Substitutions in a minibinder against a pH-inducible stress response protein

The target was the pH-inducible protein involved in stress response (putative kinase) from Gammaproteobacteria.

Target sequence: MAVSAKHDEFNHWWATEGDWVEEPNYRRNGMSGVQCVERNGKKLYVKRMTHHLFHSVRYPFGRPTIVREVAVIKELERAGVIVPKIVFGEAVKIEGEWRGNAVAGD

Starting binder sequence: SRKEEVEEAFKILEEIDPELFEMIPGYIEPILVGNGVDLSDKKAVRKLFRKAKRVFERVDKREDQ

The predicted pose of the binder on its target:
């Protein structure tokens, strides 16, 4: 099992609980929601998704939507838009389920 | 109220690009505030969201190549 170190940080953020900022919603048999947590007196926004995939020519069987979201935020920053700082943004497949987690700072 | 202004900004983004709206809803208010956009200035809100849509289209294009 060669995934533990990579999944340790993912599992840490996945288990983090805070106040819902965006209530959970369910689409295409998946879940998506955003929580706000406080760390060292600063607010962090933790977005979680399951089973949310987008399809493209490069990935006809789908890729987790969270990867695309992180890419958009980073490109907005490159374009000169002030955006929340992405602290963590990964997707992992655990027991046949895609899980996505994005953490952004204030 | 502030809540109503934020809800209206969400509607403006959803009108401009429903897919982008679904992608960044937790970031909408921080992005507007961080860029100094007055939520009551709907022209400024639309301008920022149209810029975001152009960025999204660029990212989306790369995924299709």
């Amino acid at each position: 099992m060669a995934v533990s170190a990579k999944h340790d940080e993912f599992n840490h953020w996945w288990a983090t609980e805070g106040d819902w900022v965006e209530e959970p919603n369910y689409r295409r048999n998946g879940m998506s929601g955003v929580q706000c947590v406080e760390r060292n007196g600063k607010k962090l926004y933790v977005k979680r998704m399951t089973h949310h995939l987008f399809h493209s020519v490069r990935y006809p069987f789908g890729r987790p939507t969270i990867v695309r979201e992180v890419a958009v935020i980073k490109e907005l920053e490159r374009a000169g838009v002030i955006v929340p700082k992405i602290v963590f943004g990964e997707a992992v497949k655990i027991e046949g389920e895609w899980r996505g987690n994005a953490v952004a700072g204030d | 109220s502030r809540k109503e202004e934020v809800e209206e900004a969400f509607k403006i983004l959803e009108e401009i690009d429903p897919e982008l709206f679904e992608m960044i809803p937790g970031y909408i208010e921080p992005i507007l505030v961080g860029n100094g956009v007055d939520l009551s200035d709907k022209k400024a809100v639309r301008k920022l969201f149209r810029k975001a849509k152009r960025v999204f289209e660029r990212v989306d294009k790369r995924e299709d190549q």

Nothing here was measured; every structure and every effect on binding was predicted.

Step 1. The starting binder received p.Phe10Lys and p.Pro25Ser. Phe10, in helix 1, had no stable target contact, while Pro25, in a loop, rested against target Glu22. Flag on the pair: possible affinity gain, as predicted. Ser25 hydrogen-bonded to target Glu22, Lys10 grazed target Val21, and binder Tyr27 gained packing on target Tyr45, although binder Lys51 stopped packing on target Ala79. A hydrogen-bond donor plausibly suited the acidic neighbour better than proline, but neither substitution was tested alone. This variant became the running best.

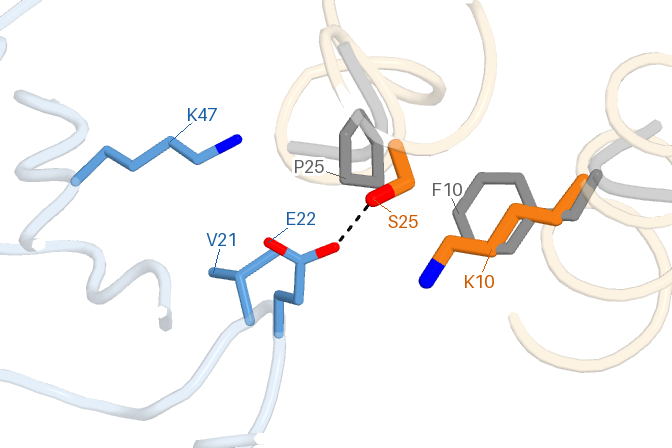
Close-up of p.Pro25Ser and p.Phe10Lys, with old side chains in gray, new ones in orange, and target Val21, Glu22 and Lys47 in blue. Only one of the repeated predictions is pictured each time, with dashes for its possible hydrogen bonds; the description keeps to bonds found in a majority of the models.

Step 2. The substitution p.Val59Ile enlarged a helix 4 residue that lay against target Val72 and Glu75. Carrying it, the binder was about unchanged in predicted binding relative to the running best. Ile59 kept the same partners, while binder Arg62 lost its salt bridge to target Glu75. The extra methyl group apparently added little, and Val59 stayed.

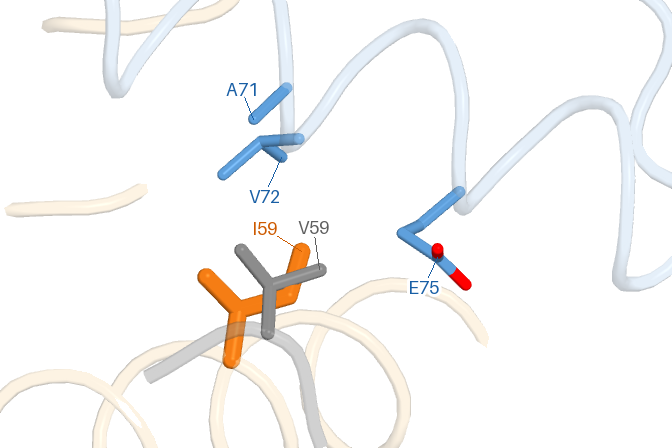
Close-up of p.Val59Ile with target Ala71, Val72 and Glu75.

Step 3. In helix 2, p.Glu22Met replaced a binder residue that had a salt bridge to target Arg27 and a backbone hydrogen bond to target Lys47. In its presence, modelled binding appeared essentially unaffected. Met22 kept the backbone bond and leaned on target Arg27, suggesting that the charge pair was dispensable or that packing made up for it. The substitution was not kept.

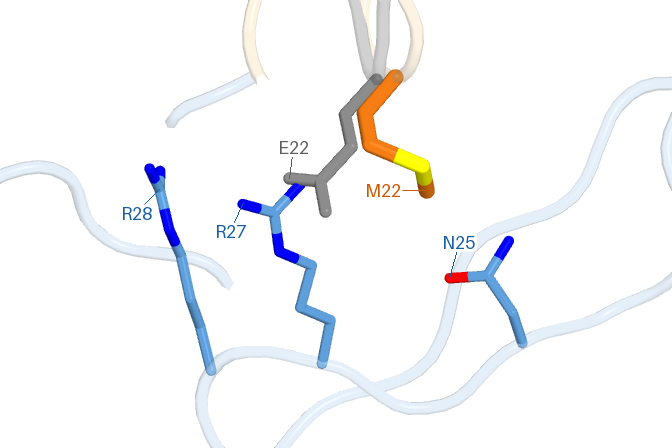
Close-up of p.Glu22Met with target Asn25, Arg27 and Arg28.

Step 4. This step combined p.Glu22His with p.Pro30Arg and p.Ile31Trp in helix 3. Binder Glu22 had engaged target Arg27 and Lys47, Pro30 had touched target Tyr45 and Pro84, and Ile31 had sat on target Val83. Flag on the combination: possible loss of computed affinity. His22 only brushed target Asn25, while Arg30 kept target Tyr45 and paired with target Asp106. Trp31 spread over target Leu76, Val81 and Val83 and hydrogen-bonded to the Ile82 backbone, but binder Tyr27 lost target Ile73. Added bulk may have shifted helix 3, though the individual effects were not separated here. None was retained.

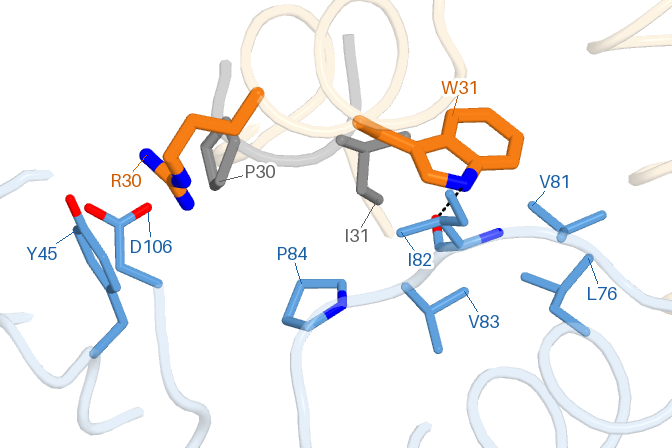
Close-up of p.Ile31Trp and p.Pro30Arg with target Tyr45, Leu76, Val81 to Pro84, and Asp106.

Step 5. The loop substitution p.Ser25His came with p.Gly34Leu and p.Asn35Trp in helix 3. Ser25 had hydrogen-bonded to target Glu22, Gly34 had skimmed target Ile82, and Asn35 had packed on that isoleucine and bonded to its backbone. Carrying these, the binder was severely impaired in predicted binding relative to the running best. His25 preserved its hydrogen bond, Leu34 reached target Ile82 and Pro84, and Trp35 covered target Gly80 to Ile82 without the backbone bond. Binder Tyr27 lost target Pro84. Trading a well-placed amide for bulk was one plausible cost, and the set was dropped.

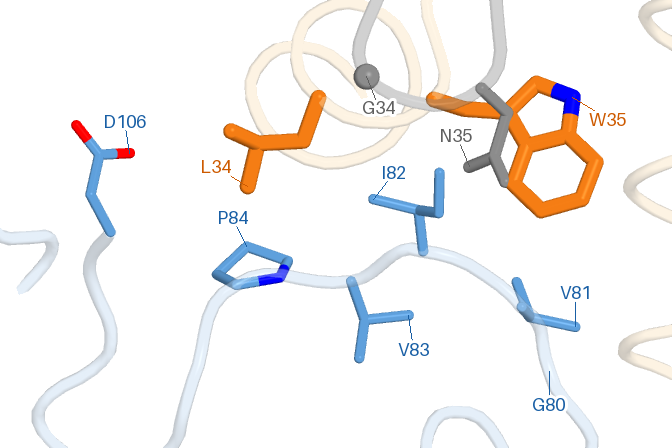
Close-up of p.Asn35Trp and p.Gly34Leu with target Gly80 to Pro84 and Asp106.

Step 6. The substitutions were p.Glu19Tyr in helix 2 and p.Phe56Tyr in helix 4. Glu19 had formed a salt bridge with target Arg68, and Phe56 had contacted target Arg68 and Val72. In their presence, computed binding appeared about the same. Tyr19 found no lasting partner, and Tyr56 kept only target Val72. These contacts with the arginine therefore seemed expendable in this background. The running best stood.

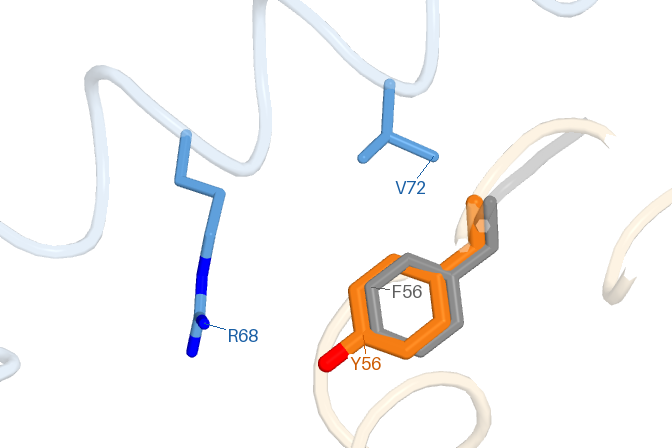
Close-up of p.Phe56Tyr with target Arg68 and Val72.

Step 7. In helix 4, p.Val55Lys replaced a residue nestled against target Glu75 and Leu76. Flag on p.Val55Lys: possible affinity loss in the prediction. Lys55 lay along target Leu76 and Ala79 and formed no salt bridge with target Glu75. An unpaired charge on this largely nonpolar patch was the likely penalty, and Val55 remained.

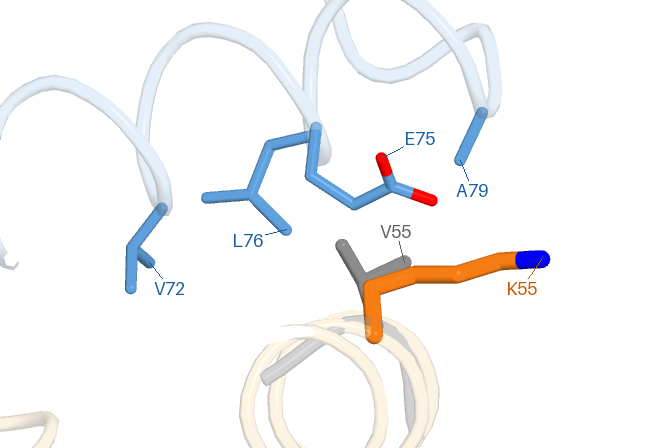
Close-up of p.Val55Lys with target Val72, Glu75, Leu76 and Ala79.

Step 8. Here p.Glu22Gln was paired with p.Gly26Phe. Binder Glu22 had engaged target Arg27 and Lys47, and loop residue Gly26 had lightly touched target Val21, Glu22, Val34 and Tyr45. Carrying both, the binder was roughly level with the running best in modelled binding. Gln22 had no stable contact, while Phe26 settled on target Val34 and Tyr45. Binder Tyr27 and Pro30 lost that tyrosine and binder Ser25 lost its hydrogen bond, although helix 4 gained contacts. Gains and losses may have cancelled, and neither substitution was kept.

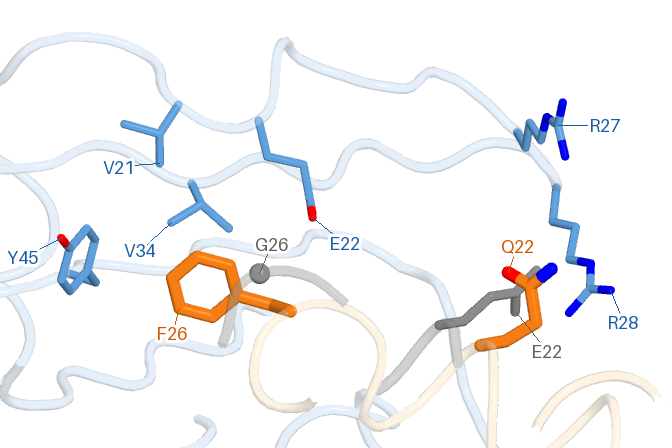
Close-up of p.Gly26Phe and p.Glu22Gln with target Val21, Glu22, Arg27, Val34 and Tyr45.

Step 9. The substitution p.Ile31Trp was made alone, at the helix 3 position resting on target Val83. In its presence, predicted binding appeared diminished. Trp31 contacted target Leu76, Val83 and Pro84, so lost contacts did not explain the result. The indole may have been too large to sit comfortably, which could also have contributed in step 4. Ile31 stayed.

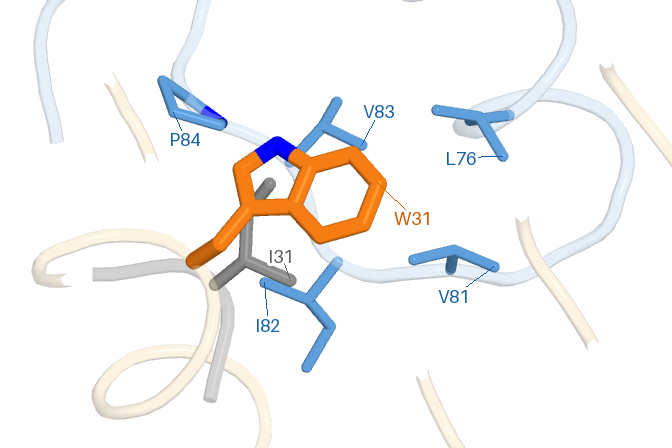
Close-up of p.Ile31Trp with target Leu76 and Val81 to Pro84.

Step 10. The binder received p.Leu20Gly in helix 2 and p.Arg58Ile in helix 4. Both old residues had made only glancing contacts, Leu20 with target Val72 and Arg58 with target Glu75 and Ala79. Flag on the pair: possible no-op for predicted affinity. Gly20 had no steady partner, and Ile58 packed against target Glu75. Binder Lys51 regained packing on target Ala79, while binder Tyr27 and Phe56 lost target Pro84 and Arg68, respectively. Both substituted positions seemed peripheral, and the running best was unchanged.

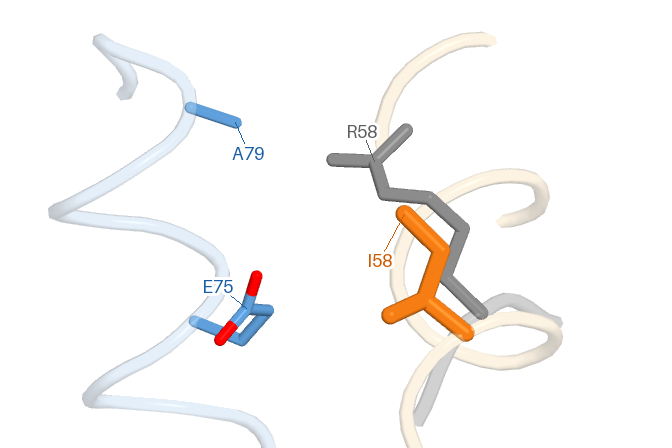
Close-up of p.Arg58Ile with target Glu75 and Ala79.

Step 11. This step joined p.Ile31Thr to p.Glu63Asp and p.Asp64Leu at the end of helix 4. Ile31 had sat on target Val83, Glu63 had paired with target Arg63, and Asp64 had grazed target Ser56 and Val57. Carrying these, the binder was about unchanged in computed binding against the running best. Thr31 and Asp63 made only faint contacts, Leu64 packed on target Ser56, and binder Lys51 lost its hydrogen bond to target Ala79. The contacts did not show why these losses were tolerated. Nothing was carried forward.

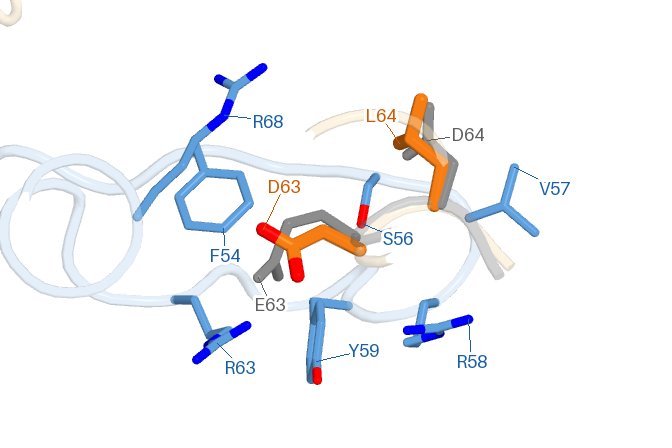
Close-up of p.Glu63Asp and p.Asp64Leu with target Phe54, Ser56 to Tyr59, Arg63 and Arg68.

Step 12. The helix 2 substitutions p.Met23Ala and p.Ile24Leu came with p.Asp60Lys in helix 4. Met23 had lain across target Arg68, Glu69 and Val72, Ile24 had brushed target Ile73, and Asp60 had formed a salt bridge with target Arg68. In their presence, predicted binding appeared greatly enhanced. Ala23 touched only target Glu69, Leu24 reached target Leu76, and Lys60 packed along target Arg68. Binder Glu63 switched its salt bridge from target Arg63 to Arg68, and binder Lys10 gained one with target Glu22. Less bulk at position 23 may have let the binder seat better on the target helix, though the gain belonged to the set as a whole. All three entered the running best.

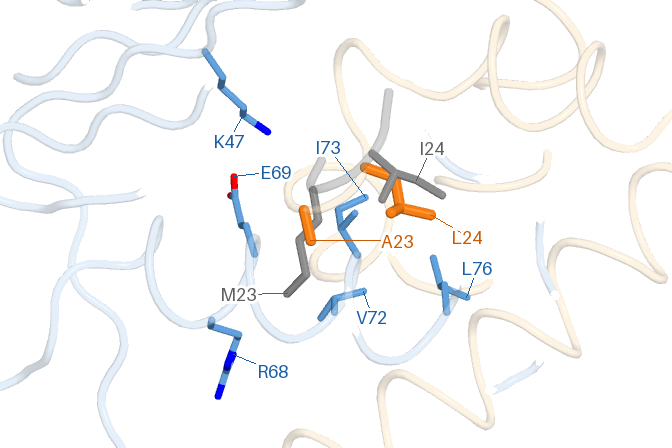
Close-up of p.Met23Ala and p.Ile24Leu with target Arg68, Glu69, Val72, Ile73 and Leu76.

Step 13. The substitutions were p.Pro30Phe, p.Asn35Thr and p.Lys60Tyr. Pro30 had touched target Tyr45, Asn35 had held target Ile82 through packing and a bond to its backbone, and Lys60 had lain on target Arg68. Flag on the set: possible loss of modelled affinity. Phe30 added target Ile82 to Pro84 and Tyr60 added target Val72, but Thr35 lost the hydrogen bond. Binder Glu19 and Phe56 also lost target Arg68, and binder Leu48 lost target Val81. As in step 5, removing the Asn35 amide may have cost more than aromatic packing returned. The set was discarded.

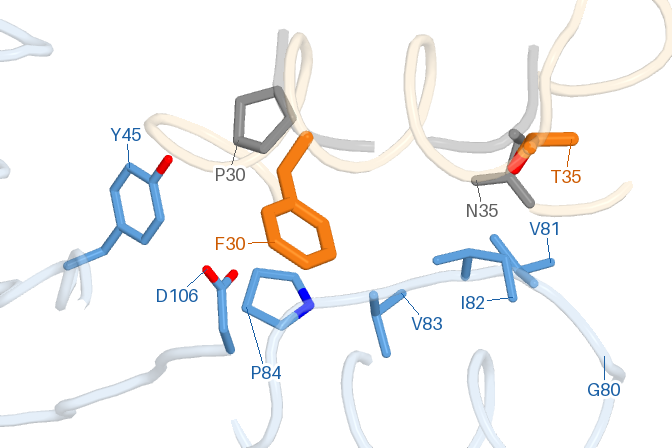
Close-up of p.Pro30Phe and p.Asn35Thr with target Tyr45 and Gly80 to Pro84.

Step 14. The reversion p.Leu24Ile was paired with p.Glu63Lys. Leu24 had contacted target Leu76, while Glu63 had packed on target Phe54, paired with target Arg68 and made a backbone hydrogen bond to target Arg58. Carrying both, the binder was impaired in predicted binding relative to the running best. Ile24 only skimmed the target helix, Lys63 kept just the backbone bond, and binder Asp64 and Gln65 lost hydrogen bonds to the target loop. Looser packing, a positive charge among target arginines, or both could have been responsible. Neither was kept.

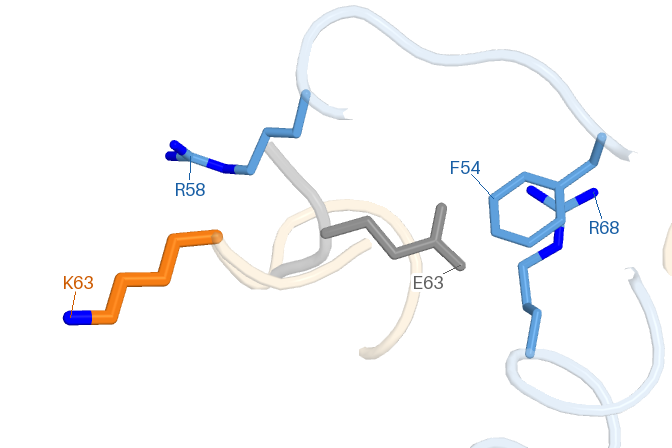
Close-up of p.Glu63Lys with target Phe54, Arg58 and Arg68.

Step 15. The substitutions p.Ile31Phe and p.Val55Ile enlarged residues that had rested on target Val83 and on target Glu75 and Leu76, respectively. In their presence, computed binding appeared largely unaffected. Phe31 added target Val81 and Ile55 added target Ala79, while binder Leu48 and Lys51 lost those same partners. The larger side chains seemed merely to take over their neighbours' contacts. The running best stood.

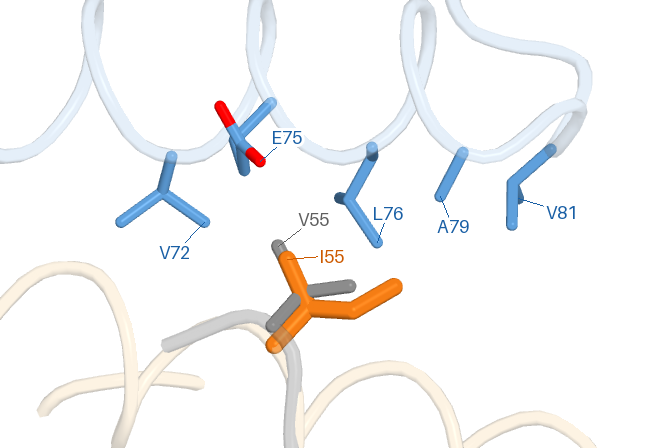
Close-up of p.Val55Ile with target Val72, Glu75, Leu76, Ala79 and Val81.

Step 16. In helix 2, p.Ala23Leu replaced the residue that lay against target Glu69. Flag on p.Ala23Leu: possible loss of predicted affinity. Leu23 packed on target Arg68 and Glu69 and made a backbone hydrogen bond to target Lys47, and binder Tyr27 gained packing and a hydrogen bond with target Glu69. These added contacts did not account for the decline, but a preference for a small residue here would fit step 12 as well. Ala23 was retained.

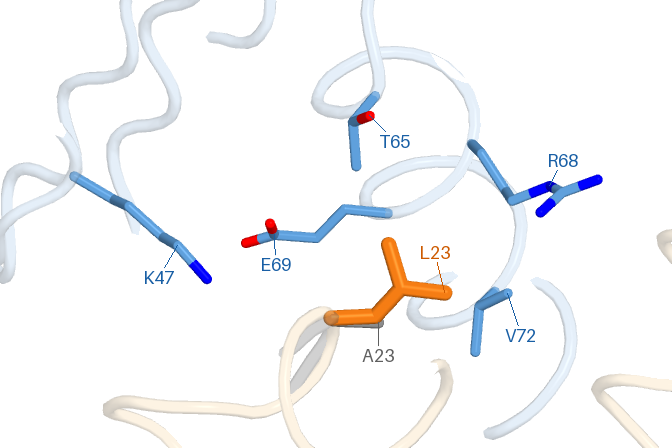
Close-up of p.Ala23Leu with target Lys47, Thr65, Arg68, Glu69 and Val72.

Step 17. This step combined p.Lys10Tyr, p.Ala23Arg and p.Tyr27Trp. Lys10 had paired with target Glu22, Ala23 had touched target Glu69, and loop residue Tyr27 had sat among target Tyr45, Ile73, Pro84 and Ala104. Carrying these, the binder was heavily impaired in modelled binding against the running best. Tyr10 had no stable contact, and Arg23 pressed on target Thr65, Arg68 and Glu69 without a salt bridge. Trp27 exchanged target Pro84 for Lys47 and hydrogen-bonded to target Glu69. Bulk at position 23 was again a suspect, though the lost charge pair and the larger ring could have contributed. All were dropped.

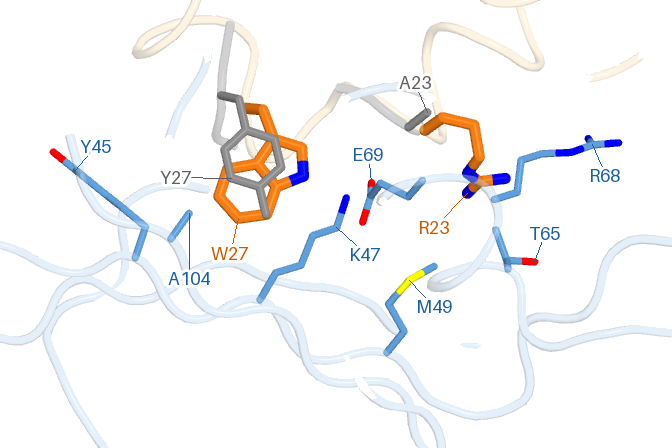
Close-up of p.Tyr27Trp and p.Ala23Arg with target Tyr45, Lys47, Thr65, Arg68, Glu69 and Ala104.

Step 18. The binder received p.Leu24Tyr and, at its C terminus, p.Asp64Tyr and p.Gln65Asp. Leu24 had packed on target Leu76, Asp64 had hydrogen-bonded to target Ser56 and the backbone of Val57 and Arg58, and the Gln65 backbone had bonded to target Arg58. In their presence, predicted binding appeared sharply diminished. Tyr24 moved to target Glu69, Val72 and Ile73, and binder Tyr27 lost that isoleucine. Tyr64 kept only packing on target Val57, Asp65 preserved the backbone bond, and binder Lys10 lost its salt bridge. Crowding at position 24 and the missing Asp64 bonds were both plausible causes. None was kept.

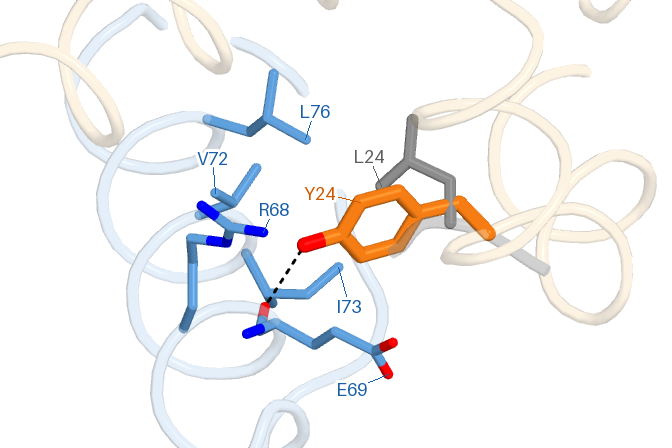
Close-up of p.Leu24Tyr with target Arg68, Glu69, Val72, Ile73 and Leu76.

Step 19. In helix 4, p.Lys51Met replaced a residue that had packed on target Ala79 and Val81 and hydrogen-bonded to the Ala79 backbone. Flag on p.Lys51Met: possible gain in computed affinity. Met51 only grazed target Val81. Farther along, binder Glu63 gained backbone hydrogen bonds with target Ser56 and Arg58, while binder Asp64 lost its bond to that serine. The local contacts did not explain the gain, though removing a charge beside a nonpolar patch may have lowered the cost of shedding water. The substitution was kept.

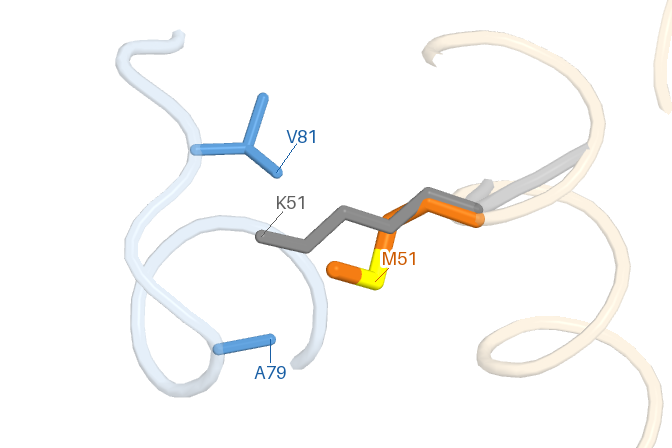
Close-up of p.Lys51Met with target Ala79 and Val81.

The step 19 variant was the best overall and ranked far above the start in predicted binding. It carried p.Phe10Lys, p.Met23Ala, p.Ile24Leu, p.Pro25Ser, p.Lys51Met and p.Asp60Lys, and its interface was modelled with confidence.

Final binder sequence: SRKEEVEEAKKILEEIDPELFEALSGYIEPILVGNGVDLSDKKAVRKLFRMAKRVFERVKKREDQ

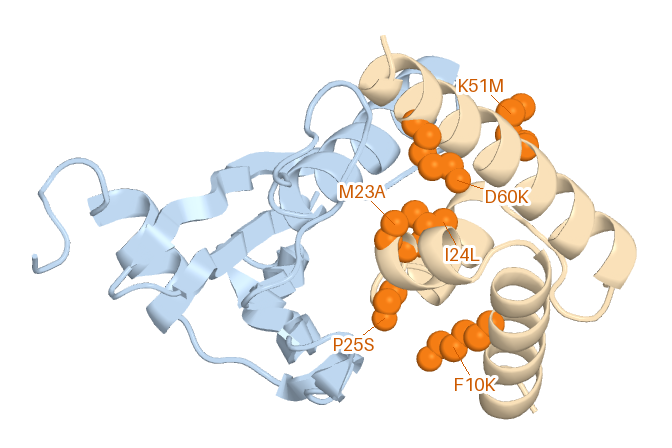
The whole final complex, with the target in pale blue, the binder in pale orange, and side chains that differ from the start as orange spheres.

Against this target, the predictions favored moderately sized nonpolar side chains along the target helix from Arg68 to Ala79 and the loop after it. On the binder, that meant a small residue at 23, leucine at 24, and aliphatic residues at 31, 48, 55 and 59, with Phe56 alongside and methionine preferred over lysine at 51. Binder Tyr27 spanned target Tyr45, Ile73 and Pro84.

Around this core, the favored designs placed matching polar groups. Binder Asn35 bonded to the backbone of target Ile82, binder Glu63 and Asp64 engaged target Arg68 and the loop from Phe54 to Arg58, and binder Lys10 paired with target Glu22. Support for these, as for binder Leu24, Ser25 and Lys60, came only from combined substitutions. The salt bridges of binder Glu19 and Glu22 seemed optional.

The predictions disfavored leucine at binder position 23, tryptophan at 31 and lysine at 55, each tested alone. They also disfavored combinations that removed Asn35 or placed arginine at 23, tyrosine at 24 or lysine at 63. Large side chains often touched more of the target without improving predicted binding.